Designing a minibinder against a Flavobacteriaceae ester cyclase

How can a small helical protein cover a greasy surface while accommodating the charges and backbone groups beside it? This site on an ester cyclase from Flavobacteriaceae mixes aromatic and aliphatic side chains with glutamates and loops that offer hydrogen bonds.

Target sequence: MSQNNSITRELYDAFQKNELHRWDAIISKDVKTTSPASYGVIEGIELLKAWGAEFLNSLEPQVDLVDEFDGGERAFISVCLYWKHTKPFFGIPPTGREGTSIETFILTVKDGKITEFKVADQTLDLAIYLWQKGMPAEHNARPEPIVAGIVRR

Starting binder sequence: SPAARKALAREFRKIAEAVGDPELAEVGIEMLKRNPDLSDGTLLPIAQKIKHDLKDGLITPEEAKEQLRAQ

Predicted starting complex, target first:
Amino acid sequence: MSQNNSITRELYDAFQKNELHRWDAIISKDVKTTSPASYGVIEGIELLKAWGAEFLNSLEPQVDLVDEFDGGERAFISVCLYWKHTKPFFGIPPTGREGTSIETFILTVKDGKITEFKVADQTLDLAIYLWQKGMPAEHNARPEPIVAGIVRR
Amino acid sequence: SPAARKALAREFRKIAEAVGDPELAEVGIEMLKRNPDLSDGTLLPIAQKIKHDLKDGLITPEEAKEQLRAQ
Repeated sequence: MSQNNSITRELYDAFQKNELHRWDAIISKDVKTTSPASYGVIEGIELLKAWGAEFLNSLEPQVDLVDEFDGGERAFISVCLYWKHTKPFFGIPPTGREGTSIETFILTVKDGKITEFKVADQTLDLAIYLWQKGMPAEHNARPEPIVAGIVRR
Repeated sequence: SPAARKALAREFRKIAEAVGDPELAEVGIEMLKRNPDLSDGTLLPIAQKIKHDLKDGLITPEEAKEQLRAQ
């Protein structure tokens, strides 16, 4: 065993079991998070937990570990995310639609705690679904395409 | 939740300082007080969208305050 498995496995297990209070031991209070399902950067662990709770409540996710790597200050965990939209999700009425995504969480770790949490979605199924349903996930299409070689946010 | 609301109040103060408009923080905090029964799922996208739109220049501080007052 190593601390590498401890942080990534704890992150995954706490989310899977809807025990987000466990994130207090492994995530910095001031964590910065980006996700296809959010407007820009989510600041701080309490807002991250609130986003996670809405996800858990409304999309009933099931996650299977696909891969992981922990290189100390950088870590990655990839999951196969199964979801079903059964309850209002940030105000979007449920449709019962099911989907799957392969998502990778890119983590920065300092002093045993995650300080940055970035989501990369390989399949985009959930992100496109949410965008089409009026979730302001238009940041998936952001930044604007480079036309003159400058990207603006 | 009380923790999420405290964090949102902090975010309103940060963005108000960043844009140089202290009234923006007051308006955001009053929105939270005026709506004690709104869930985190309702509050979070409202607050995050306003923060995002301000940072990207899509709305002015005055427009942000108008949106917050309408909540």

Every structure and outcome here is computed, and nothing has been measured.

Initially, the binder's first helix lies against target Glu43, Glu46 and Leu47, while its third meets the Tyr39 loop and a patch formed by target Leu47, Ala50, Trp51 and Phe90. Each candidate adds a mutation to the incumbent, the best design so far, and is compared with it.

1. Q: Does A3K tend to improve or spoil predicted binding? A: It seems to do neither, so the incumbent stays. Alanine and lysine at this first-helix position both rest against target Glu46, and the added positive charge brings no evident benefit.

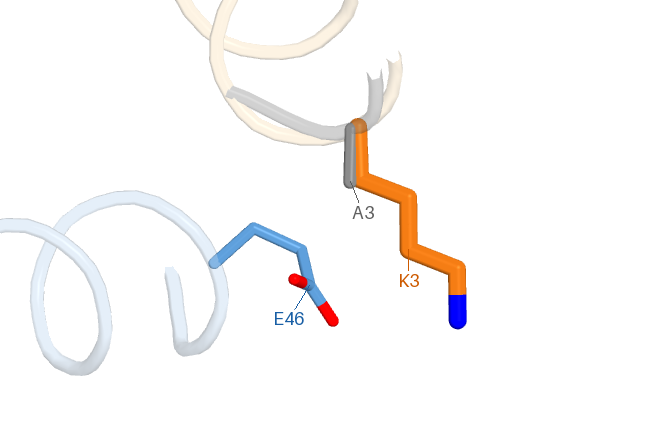
A3K beside target Glu46, with the old side chain gray, the new one orange and the target's residues blue. Here and below, any dashes link polar atoms that lie close in one sampled model; the description keeps to bonds found in a majority of the models.

2. Q: Is D40T predicted to be at least as good as the incumbent? A: No, it falls short. Binder Asp40, at the start of the third helix, touches target Ala50, whereas the threonine candidate cannot be placed reliably. That contact alone does not explain the loss.

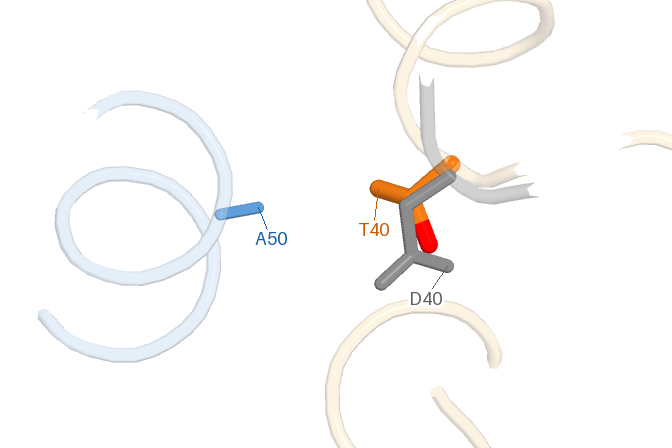
D40T beside target Ala50.

3. Q: Will G41K let the binder engage the target more strongly? A: No, far less strongly, by prediction. Gly41 in the binder's third helix just grazes target Glu54 and Phe90. With lysine, no dependable bound arrangement emerges, perhaps because a long side chain has no room.

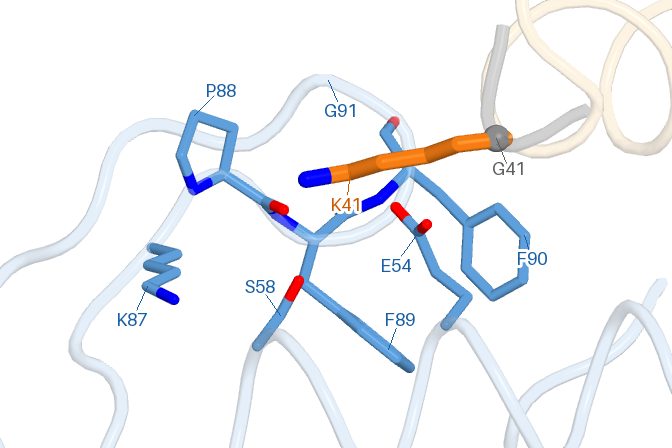
G41K overlaid on the earlier pose, with target residues including Glu54, Phe90 and Gly91.

4. Q: Is L44N expected to help or harm binding? A: It harms it greatly. Leu44, on the binder's third helix, nestles among target Leu47, Ala50, Trp51 and Phe90. Asparagine leaves the docking uncertain, and its polar amide is probably a poor partner for this oily patch.

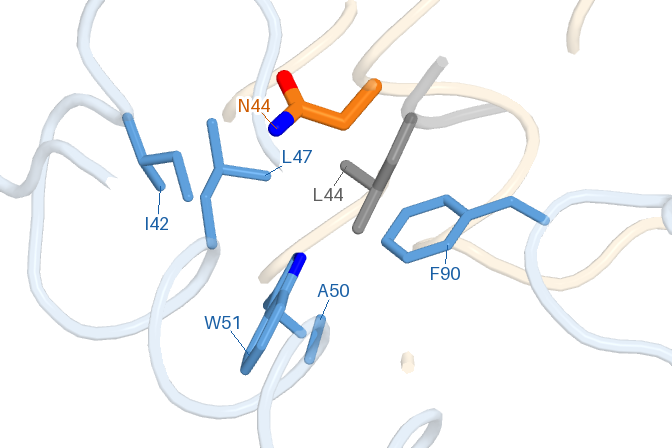
L44N among target Ile42, Leu47, Ala50, Trp51 and Phe90.

5. Q: Does E11L clear the bar set by the incumbent? A: Yes, it is predicted to surpass it by far, and becomes the incumbent. Glu11 on the binder's first helix lies against target Glu43, while leucine only brushes target Leu47. The binder shifts: its Lys14 forms a salt bridge with target Glu43, its Ser39 hydrogen-bonds to target Glu54, and its Thr42 to the backbone of target Gly91. In exchange, binder Asp40 eases off target Ala50, and binder Gln48 loses its hydrogen bond to the target's Tyr39 backbone. Replacing an acid that faces another acid with a moderate aliphatic group plausibly allows this better seating.

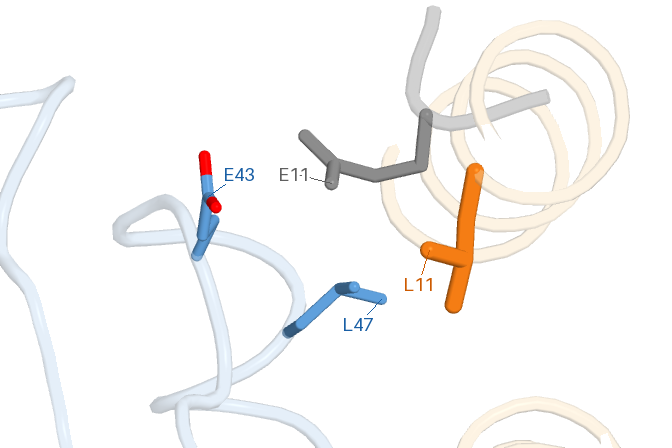
E11L beside target Glu43 and Leu47.

6. Q: Will L11F strengthen the modelled binding? A: No, it weakens it sharply. Phenylalanine finds no lasting target contact. Binder His52 reaches target Glu138, but binder Lys14 loses its salt bridge, and binder Gln48 loses both its hydrogen bond to the target's Ser38 backbone and its contact with target Ile42. Removing the charge at position 11 is apparently not enough, and shape matters too.

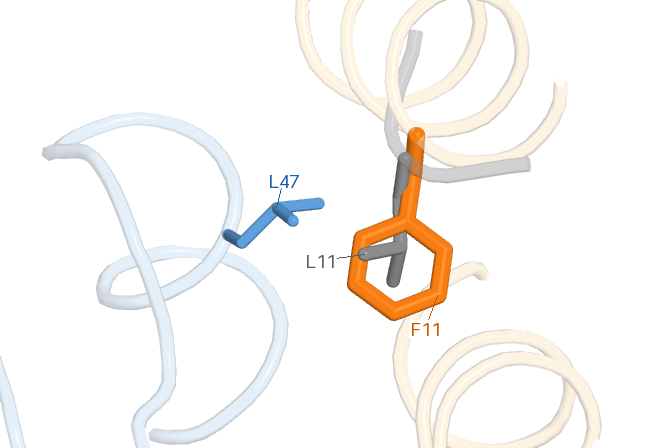
L11F beside target Leu47.

7. Q: Does D53M tend to improve or spoil predicted binding? A: It tends to improve it, and is carried forward. Neither aspartate nor methionine at this third-helix position keeps in touch with the target, so the contacts leave the gain unexplained.

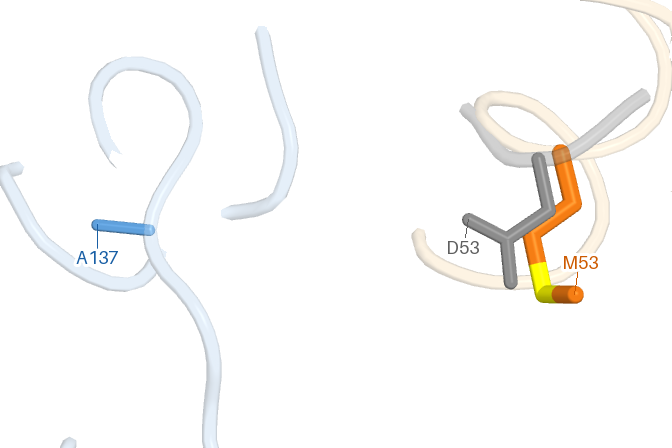
D53M with target Ala137.

8. Q: Does P45M measure up to the incumbent? A: Yes, it surpasses it in the prediction and is kept. Pro45 in the binder's third helix already meets target Tyr39, Phe90 and Met135. Methionine retains these and adds target Trp51. Its flexible nonpolar chain probably fills this aromatic patch better, and losing proline may also suit the helix.

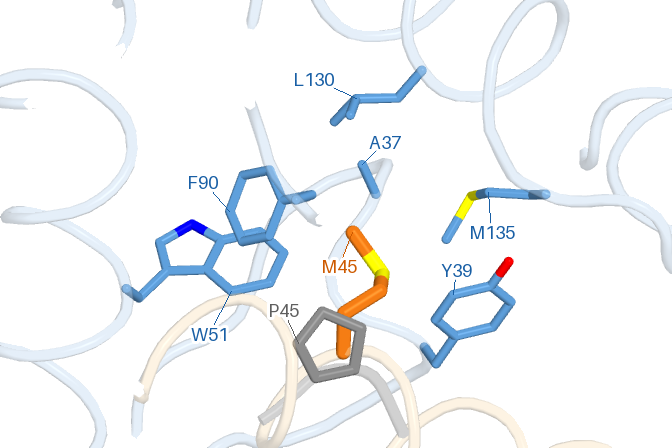
P45M among target residues including Tyr39, Trp51, Phe90 and Met135.

9. Q: Will G41W make the binder hold on more tightly? A: No, the computed hold is much weaker. Glycine skims target Ala50, Glu54 and Phe90, while tryptophan presses against target Trp51, Glu54 and Phe90. However, binder Thr42 loses target Phe90 and its hydrogen bond to Gly91, and binder Leu44 loses target Trp51. The ring seems to wedge its neighbours away.

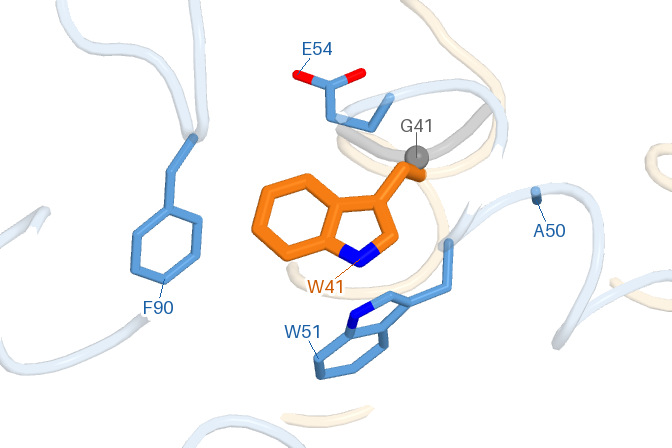
G41W beside target Ala50, Trp51, Glu54 and Phe90.

10. Q: Is M31F expected to help or harm binding? A: Apparently neither, and methionine stays. Both side chains at this second-helix position lack any persistent target contact, which fits the indifference.

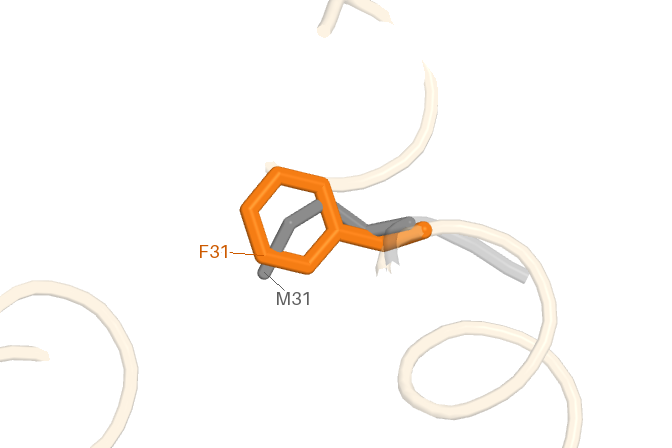
M31F, with no target residue near enough to draw.

11. Q: Is G41V at least as good as the incumbent? A: No, it is predicted to fall far short. Valine gains the same target contacts as tryptophan and costs binder Thr42 and Leu44 the same ones. Since long, aromatic and small branched replacements all fare badly, glycine probably allows a close approach that they obstruct.

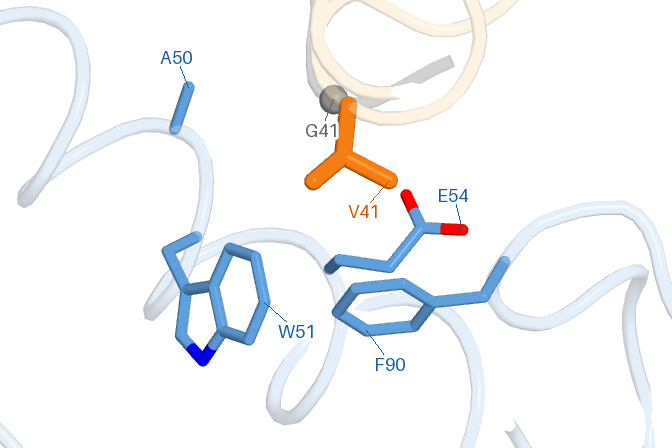
G41V beside target Ala50, Trp51, Glu54 and Phe90.

12. Q: Will L44K let the binder engage more strongly? A: No, far less strongly in the model. Binder Leu44 now sits against target Ile42, Leu47 and Trp51, and the lysine candidate has no trustworthy placement. Burying a charge among these hydrophobic groups is likely costly.

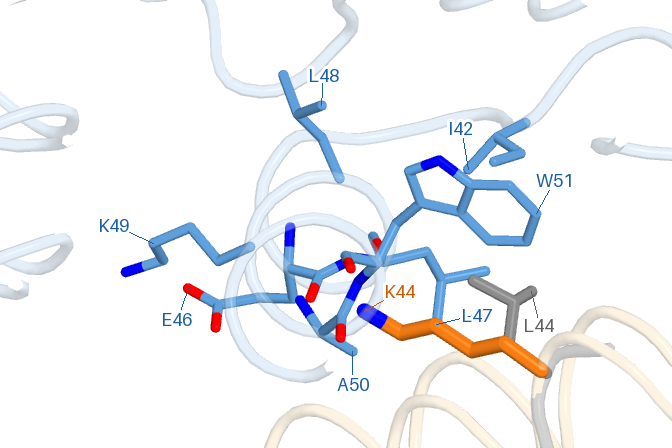
L44K overlaid on the earlier pose, with target residues including Ile42, Leu47 and Trp51.

13. Q: Does D56N improve or spoil computed binding? A: It seems to do neither and is not kept. Neither the acid nor the amide at this third-helix position holds a target contact. Binder His52 picks up target Glu138, to no clear advantage.

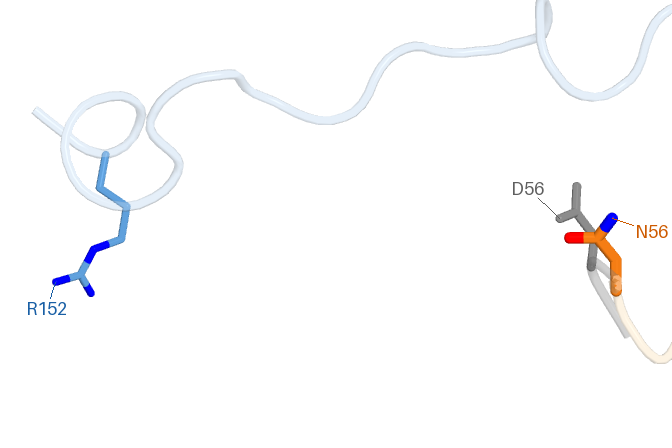
D56N with target Arg152.

14. Q: Does L44F clear the incumbent's bar? A: No, the prediction puts it far below. Phenylalanine touches target Ile42, Leu47 and Trp51 just as leucine does, so the contacts do not explain the drop. The patch may need leucine's size and shape as well as its greasiness.

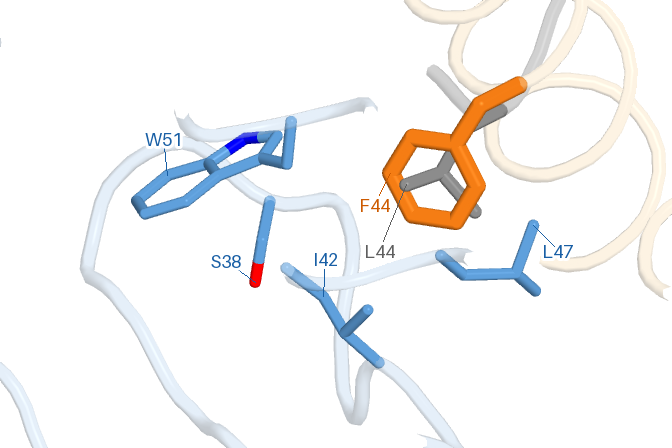
L44F among target Ser38, Ile42, Leu47 and Trp51.

15. Q: Is D40P expected to bind more strongly? A: No, about as strongly, so aspartate stays. Both residues only brush target Ala50. Proline often suits the start of a helix, and its acceptance suggests the charge is dispensable in this pose, though threonine's earlier loss remains unexplained.

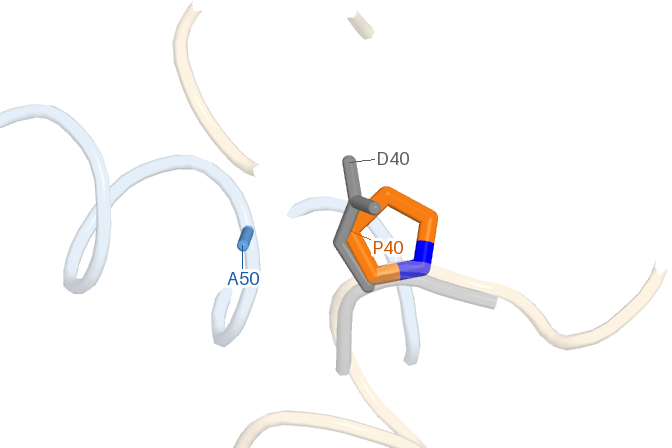
D40P beside target Ala50.

16. Q: Does H52S help or harm predicted binding? A: Seemingly neither, and histidine remains. Serine preserves this third-helix position's contact with target Tyr39, suggesting that a ring is unnecessary here.

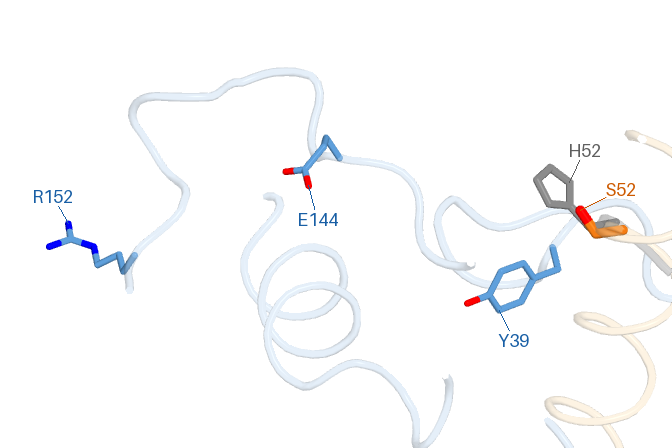
H52S with target Tyr39, Glu144 and Arg152.

17. Q: Does K49V at least match the incumbent? A: No, it is predicted to fall short. Lys49 on the binder's third helix spans target Tyr39 and Ala137, but valine reaches only Tyr39. The binder shifts, and its Met45 loses target Met135. Lysine's length may help brace this edge of the interface.

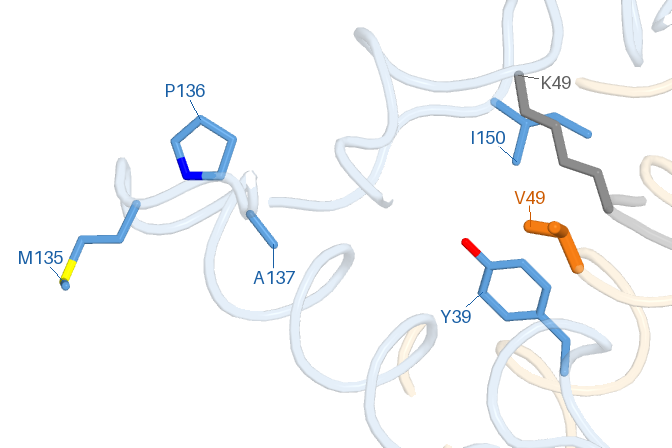
K49V with target residues including Tyr39, Met135 and Ala137.

The best design carries E11L, P45M and D53M. It is predicted to bind far better than the start, with a confidently modelled interface.

Final binder sequence: SPAARKALARLFRKIAEAVGDPELAEVGIEMLKRNPDLSDGTLLMIAQKIKHMLKDGLITPEEAKEQLRAQ

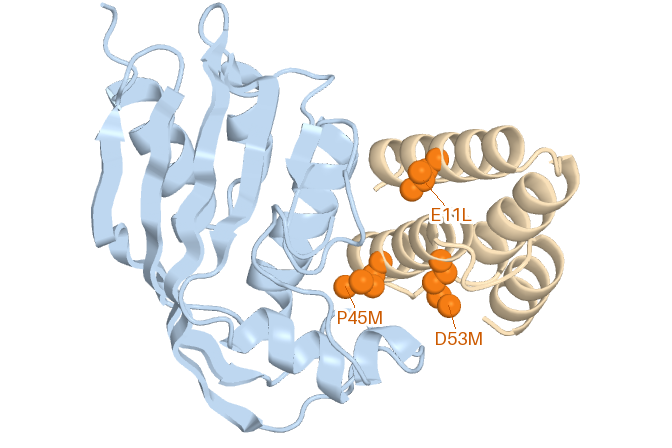
The final complex, with the target pale blue, the binder pale orange and the side chains changed from the start as orange spheres.

What does this target want from a binder? The predictions favor a closely seated third helix, with glycine at binder position 41, leucine at 44 against target Ile42, Leu47 and Trp51, and a flexible nonpolar methionine at 45 among target Tyr39, Trp51, Phe90 and Met135. They also favor lysine's reach at binder position 49, leucine at 11 and, for unclear reasons, methionine at 53.

Polar contacts surround this core, though their side chains are not varied here. Binder Lys14 pairs with target Glu43 and binder Ser39 with target Glu54, while binder Thr42, Gln48 and Lys51 hydrogen-bond to the target's loop backbones. Binder positions 3, 31, 52 and 56 tolerate the changes tried. The predictions disfavor added bulk at 41, polar, charged or aromatic replacements at 44, glutamate or phenylalanine at 11, threonine at 40 and valine at 49.